# Redesigning an antibody Fv against AP endonuclease

Target, AP endonuclease: MKINGVELPDLDVLDLEVAEKFEKSLQNINNLKDRSKDMGLSENIRILCTAVFELFNTMFGEGTDRKIFGDKVNLLTCVTALEELVTQMSSRKNELEEKMKKYSPNRATRRNSK

Starting Fv, numbered sequentially along each chain: VH: QVQLQESGPGLVKPSETLSLTCTVSGGSISSGGYAWGWIRQPPGKGLEWIGSILPGLLTYYNPSLKSRVTISVDTSKNQFSLKMNSMTAADTAVYYCAREIRERVEGEGPSLLVYFDYWGQGTLVTVSS VL: QSALTQPPSVSGAPGQRVAISCTGSSANIGGYGFVHWYQQLPRTAPKLLIYGNDKRPSGVPDRFSGSQSGTSASLVITGLQPEDEADYFCQSLDGIFFDIVFGTGTKVTVL

Backbone model:
Amino acid sequence: MKINGVELPDLDVLDLEVAEKFEKSLQNINNLKDRSKDMGLSENIRILCTAVFELFNTMFGEGTDRKIFGDKVNLLTCVTALEELVTQMSSRKNELEEKMKKYSPNRATRRNSK
Amino acid sequence: QVQLQESGPGLVKPSETLSLTCTVSGGSISSGGYAWGWIRQPPGKGLEWIGSILPGLLTYYNPSLKSRVTISVDTSKNQFSLKMNSMTAADTAVYYCAREIRERVEGEGPSLLVYFDYWGQGTLVTVSS
Amino acid sequence: QSALTQPPSVSGAPGQRVAISCTGSSANIGGYGFVHWYQQLPRTAPKLLIYGNDKRPSGVPDRFSGSQSGTSASLVITGLQPEDEADYFCQSLDGIFFDIVFGTGTKVTVL
């Protein structure tokens, strides 16, 4: 998969460990957005970007944040990279669910033979 | 083309929970990197963003409403939903669902476009006193 | 108070030019640099009119144009027509958490 112009390995979205890591990391980021109104600009950037770095390292292995972001700590870059990952994870899950749906064999086979 | 349709009760009692569903047709809710938003408009007044969801459960909420709002997605039904707790007369409004474009723009300075390209017809929700 | 301020109303005769201002701050229009516009005909849903400051979706006539400079934006309607009588809302991102904010709205009356 491609995140911020960087090629990364595909994730198995049906693997329990992968799903749990992603959901926990994403919930942490959603919770961090709740507290941020009372903090200064630089602290908000640091906290949210660090959580995004940790998410990518958790999902793809240590050092992945450096591959994607280099030395930059930029809130917009971090948020858009996270949105790309979320979108690709969701699209992959939807694709697999569509393949697993039960249709009439004759009707489904005829439509899918293209 | 993509079409959106709100459904749910038109009347809610004070202190109760509003539950609305938006059904998406003519496209998949989880394809193409779209977010999905809820916007409301009190009668005779302006538009207020409630919140948005990117499928995969990344949520954005209006901070003034955040404590009362939950947005969720059911990809199997091609739907997304709004729940709003503790309704009051001030929450009487037309509620819209909309498809939200989130597009990174290359270059210097601001790099994110966020706007709503397709809207539902809206549903009036009245909170009876 | 809305972070984006518009005049409550503007009016013009058919064929005239009207302009609608959208005034924000460095926290929204000035910081993000992009404004979008919606047209809301009476008792209908809003419809995207202009996105990315100056881009028209397919089906929007070229008499509608937008611009952005500094902390403000403008929607211009040339050759005003009776069907342009509607409410118009600008929209931007606001703050560092990408909140979505709409302008206060402008009613356009065709005389």

All structures and binding outcomes here are predicted from computed complexes, not measured.

## 1. What do heavy Gly109Pro and light Phe98Leu do together?

Heavy Gly109, in CDR-H3, has no lasting contact with the target. Light Phe98, in CDR-L3, rests against the target's Leu75, Leu76 and Val79.

Prediction: The pair ranks better than the starting design and becomes the current lead. Pro109 meets target Asn74, while Leu98 keeps Val79. Heavy Pro110 reaches target Thr77, heavy Leu112 moves from Leu76 to Thr80, and heavy Arg104 gains a hydrogen bond to Thr80. Proline may steady the loop, though neither change is tested alone.

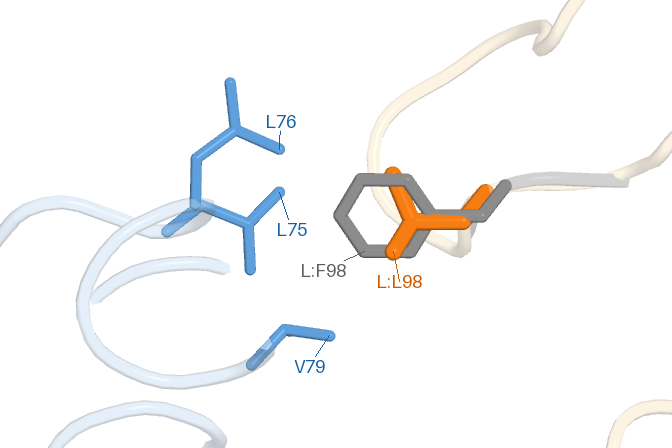
Light Phe98Leu beside target Leu75, Leu76 and Val79, with the old side chain gray, the new one orange and target residues blue. Dashes in these pictures mark polar contacts in a single prediction; a bond that most other predictions lack is treated as absent in the text.

## 2. How does heavy Tyr60Gln fare?

Heavy Tyr60, in CDR-H2, lies against target Lys33 and hydrogen-bonds to target Glu83.

Prediction: This variant scores below the current lead. Gln60 holds neither partner, and the pose shifts, with heavy Leu54 and Leu57 finding new contacts but losing old ones. Glutamine can form hydrogen bonds, but probably lacks the reach and flat surface needed here.

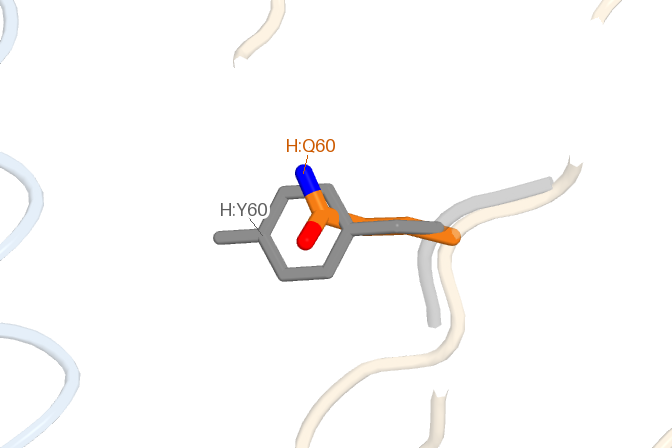
Heavy Tyr60Gln, with the old binder laid onto the new pose and no target residue near enough to draw.

## 3. What follows from heavy Tyr60Phe with heavy Arg104His?

Tyr60 links the target's Lys33 and Glu83. Arg104, in CDR-H3, hydrogen-bonds to target Asn4 and Thr80 and forms a salt bridge with Glu84.

Prediction: The combination ranks worse. Phe60 keeps Lys33 but has no hydroxyl to offer Glu83. His104 sits against target Val79, Thr80 and Glu83, hydrogen-bonding to the latter two, but gives up Asn4 and Glu84. Lost polar bonds at either position could explain the drop.

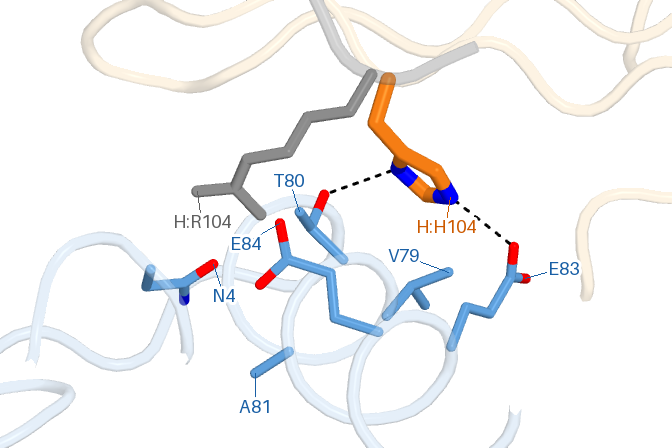
Heavy Arg104His among target Asn4, Val79, Thr80, Glu83 and Glu84.

## 4. How do heavy Gly33Phe and heavy Arg104Ile affect the design?

Gly33, in CDR-H1, only grazes target Thr87. Arg104 bonds with target Asn4, Thr80 and Glu84.

Prediction: The variant is far inferior by the score. It has no reliable pose, so its contacts cannot be read. Isoleucine cannot make arginine's polar bonds, and phenylalanine may crowd the space around position 33.

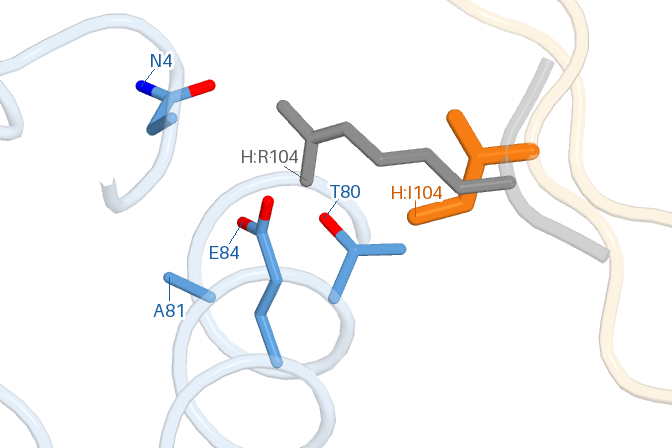
Heavy Arg104Ile, laid onto the earlier design's pose, near target Asn4, Thr80 and Glu84.

## 5. What about heavy Gly33Asp with heavy Arg104Tyr?

These changes put a negative charge at Gly33, beside target Thr87, and a polar ring at Arg104, the partner of target Asn4, Thr80 and Glu84.

Prediction: This pair scores far below the current lead, and its placement on the target is uncertain. Adding a negative charge while removing a positive one plausibly suits this acidic stretch poorly.

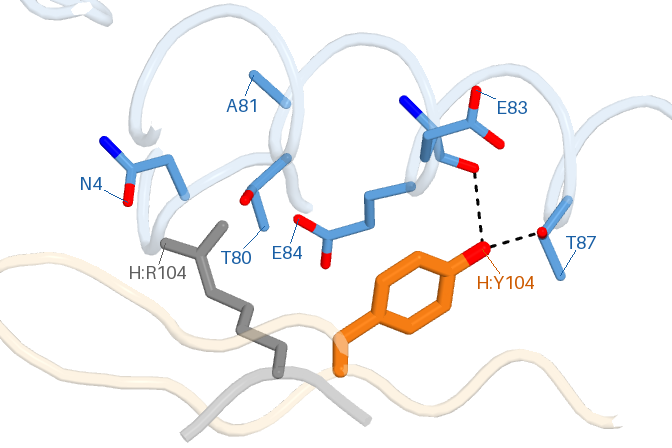
Heavy Arg104Tyr near target Asn4, Thr80, Glu83, Glu84 and Thr87.

## 6. What is the effect of heavy Tyr60Ala?

Alanine leaves a methyl group where tyrosine spans the target's Lys33 and Glu83.

Prediction: The design ranks far worse. Ala60 reaches neither residue, heavy Thr59 loses its backbone hydrogen bond to Lys33, and heavy Leu58 leaves target Leu82. Added contacts from heavy Leu57 do not compensate, suggesting that tyrosine also helps seat its neighbors.

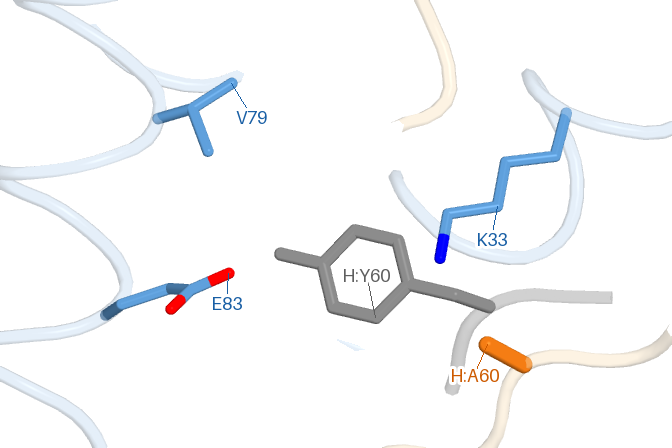
Heavy Tyr60Ala with target Lys33, Val79 and Glu83.

## 7. Where does heavy Tyr60Asp land?

Tyr60 touches both the positive Lys33 and the negative Glu83 of the target. Aspartate brings a short, acidic side chain to that spot.

Prediction: It lands far below the current lead by the score, without a trustworthy pose. Losing the ring and placing a negative charge near Glu83 are both plausible causes.

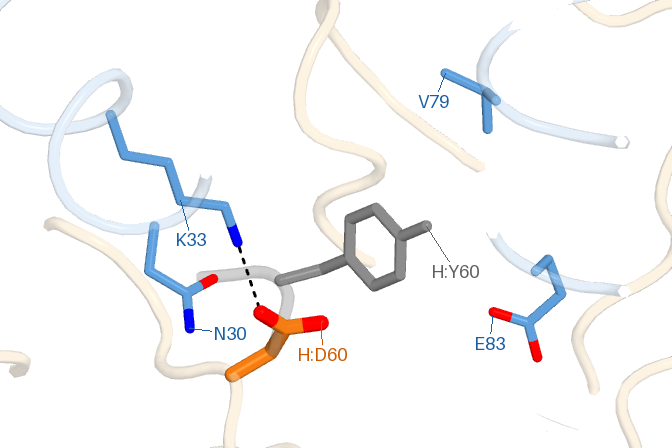
Heavy Tyr60Asp near target Asn30, Lys33, Val79 and Glu83.

## 8. How does heavy Pro55Gln compare?

Pro55, in CDR-H2, just brushes target Ser90.

Prediction: The change is superior by the score and joins the current lead. Gln55 lies along target Val86, Thr87 and Ser90, and heavy Leu57 gains Leu26 and Val86. Heavy Leu54 lets go of Val86, and light Phe97 of target Ser36 and Leu48. The longer, flexible side chain seems to cover a partly polar helix surface that proline hardly reaches.

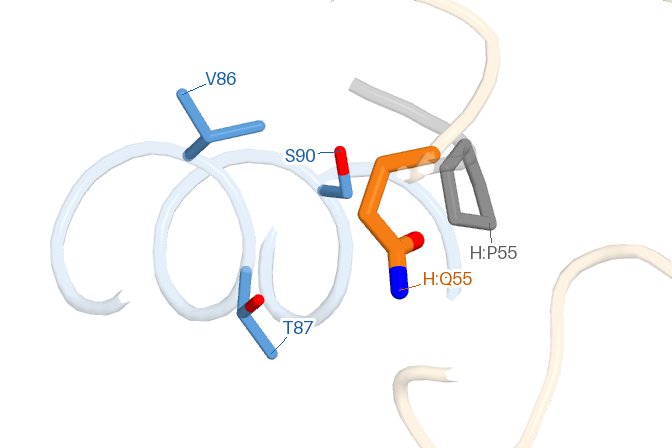
Heavy Pro55Gln beside target Val86, Thr87 and Ser90.

## 9. What happens with light Leu93Phe and light Ile96Gly?

Both sit in CDR-L3. Leu93 makes no consistent target contact, while Ile96 touches target Leu41 and hydrogen-bonds through its backbone to Asn44.

Prediction: The pair scores above the current lead and replaces it. Gly96 keeps the backbone bond, and Phe93 only skims target Leu76. Neighboring light Phe97 gains target Gly40 and Leu41. Removing isoleucine's bulk may let that ring settle in, but the two changes cannot be credited separately.

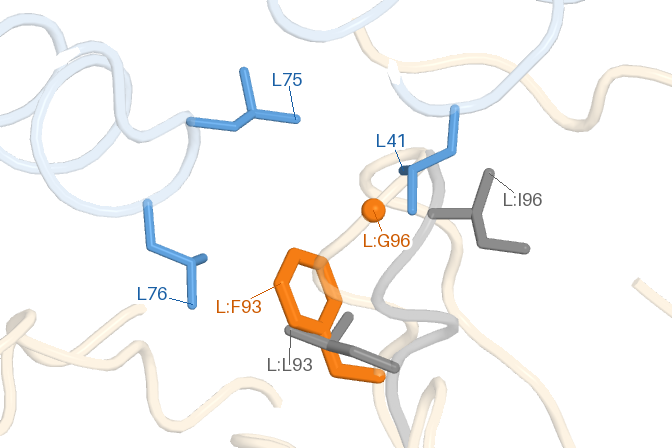
Light Ile96Gly and Leu93Phe near target Leu41, Leu75 and Leu76.

## 10. What comes of heavy Leu58Tyr with light Leu98Met?

Heavy Leu58, in CDR-H2, nestles among target Leu26, Leu82 and Val86. Light Leu98 now touches target Leu75 and Val79.

Prediction: Together they rank far worse. Met98 keeps the same partners, while Tyr58 adds target Ile29 and a hydrogen bond to Lys33. However, heavy Leu57 and Thr59 lose their backbone hydrogen bonds to target Asn30. The larger ring may push the loop out of position, though methionine could contribute too.

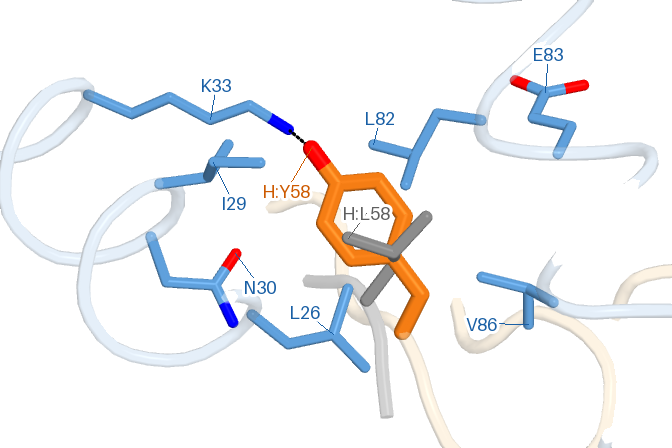
Heavy Leu58Tyr among target Leu26, Ile29, Asn30, Lys33, Leu82 and Val86.

## 11. How does heavy Tyr60Asp behave alongside heavy Arg102Val?

Tyr60 touches target Lys33 and hydrogen-bonds to Glu83. Arg102, in CDR-H3, forms a salt bridge with that same glutamate.

Prediction: This design is far inferior by the score. Asp60 makes a salt bridge with Lys33 and Val102 still touches Glu83, but neither bonds to the glutamate. The new charge pair apparently cannot repay that loss. Since Tyr60Asp also fares poorly alone, valine's share is unclear.

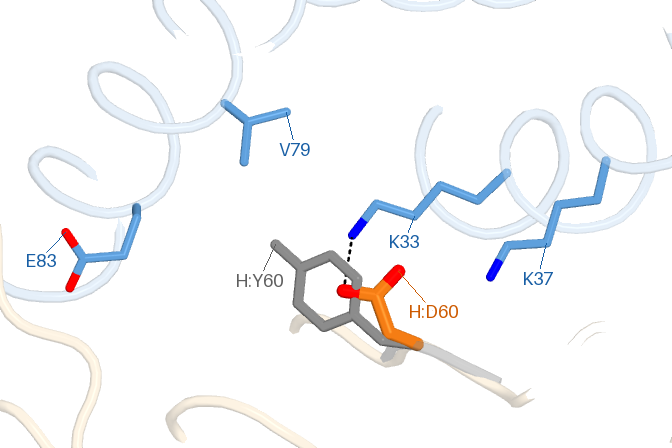
Heavy Tyr60Asp with target Lys33, Lys37, Val79 and Glu83.

## 12. What do heavy Leu58Arg and heavy Tyr61Ile bring?

Leu58 covers the target's Leu26, Leu82 and Val86. Tyr61, also in CDR-H2, makes a backbone hydrogen bond to target Lys37.

Prediction: The result scores far below the current lead. Arg58 keeps Val86 and hydrogen-bonds to target Asn30, but leaves both leucines and sits near the like-charged Lys33. Ile61 loses touch with the target. A charged side chain likely fits this hydrophobic patch badly, although either change may be responsible.

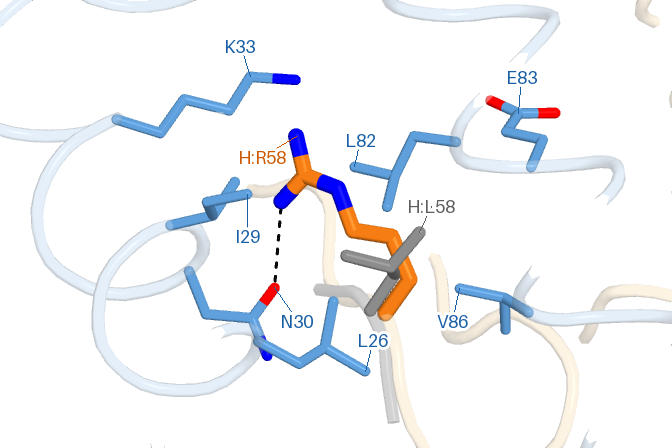
Heavy Leu58Arg near target Leu26, Asn30, Lys33, Leu82 and Val86.

## 13. What does heavy Ser30Pro do?

Ser30, in CDR-H1, makes a backbone hydrogen bond to target Asn94.

Prediction: The variant ranks about level with the current lead, which stays in place. Pro30 loses the bond and keeps only a faint contact with Asn94, suggesting that this interaction contributes little.

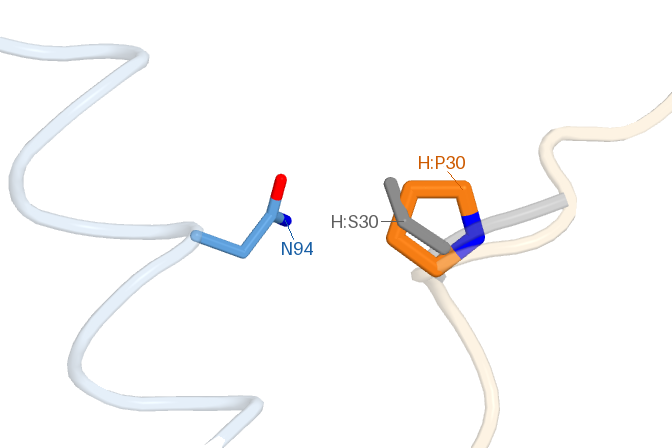
Heavy Ser30Pro beside target Asn94.

## 14. How do heavy Gly33Thr and heavy Arg104Leu compare?

Gly33 sits just within reach of target Thr87, and Arg104 bonds with target Asn4, Thr80 and Glu84.

Prediction: The pair ranks worse. Thr33 makes fuller contact with Thr87, but Leu104 merely leans on Thr80, without hydrogen bonds or a salt bridge. Heavy Pro109 also leaves target Asn74. Losing arginine's bonds is a likely cost, though it is never tested alone.

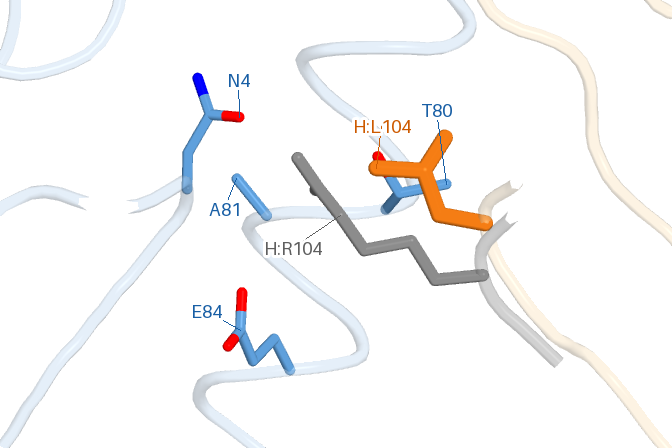
Heavy Arg104Leu near target Asn4, Thr80 and Glu84.

## 15. What results from heavy Tyr61Trp with light Asp99Gln?

Heavy Tyr61 bonds through its backbone to target Lys37, which light Asp99, in CDR-L3, lightly touches.

Prediction: This combination scores below the current lead. Trp61 trades the Lys37 bond for a hydrogen bond to target Asp34, Gln99 makes no lasting contact, and heavy Leu58 loses target Val86. The weaker predicted hold on Lys37 may matter, but either change could be the cause.

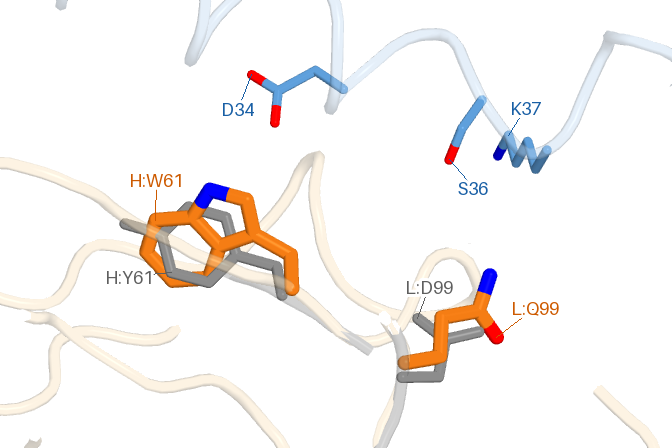
Heavy Tyr61Trp and light Asp99Gln near target Asp34, Ser36 and Lys37.

## The overall best design

The design from trial 9 ranks far better than the start and has a confidently predicted interface. It carries heavy Pro55Gln and Gly109Pro, and light Leu93Phe, Ile96Gly and Phe98Leu.

Its sequence: VH: QVQLQESGPGLVKPSETLSLTCTVSGGSISSGGYAWGWIRQPPGKGLEWIGSILQGLLTYYNPSLKSRVTISVDTSKNQFSLKMNSMTAADTAVYYCAREIRERVEGEPPSLLVYFDYWGQGTLVTVSS VL: QSALTQPPSVSGAPGQRVAISCTGSSANIGGYGFVHWYQQLPRTAPKLLIYGNDKRPSGVPDRFSGSQSGTSASLVITGLQPEDEADYFCQSFDGGFLDIVFGTGTKVTVL

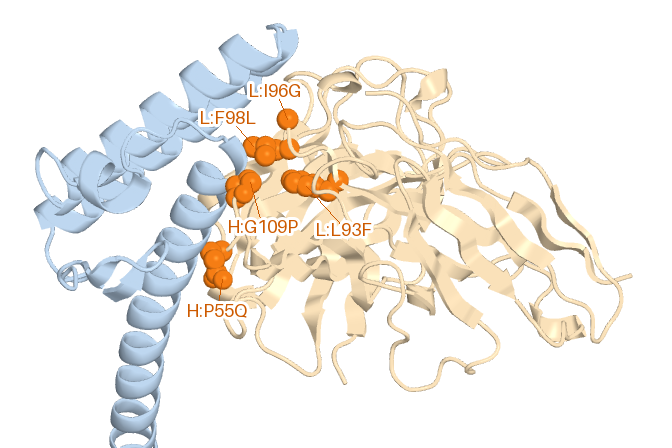
The whole final complex, with the target pale blue, the binder pale orange and side chains that differ from the start as orange spheres.

## What this target wants from a binder

The predictions favor tyrosine at heavy 60, with its ring against target Lys33 and its hydroxyl bonded to Glu83. They also favor keeping arginines at heavy 102 and 104, facing target Glu83 and Glu84, although that evidence comes from paired changes.

The best-ranked design uses heavy Leu57 and Leu58 to cover the hydrophobic patch of target Leu26, Leu82 and Val86, with heavy Gln55 along Val86, Thr87 and Ser90. The CDR-H2 backbone bonds to target Asn30, Lys33 and Lys37, while heavy Pro109 meets Asn74. On the light chain, Gly96 bonds to target Asn44 through its backbone, Phe97 covers Gly40 and Leu41, and Leu98 meets Leu75 and Val79.

The predictions argue against small or acidic residues at heavy 60 and, less directly, against bulky or charged ones at heavy 58 and paired replacements of heavy Gly33 and Arg104. They favor adding contacts where the existing hydrogen bonds and salt bridges at the center of the interface stay intact.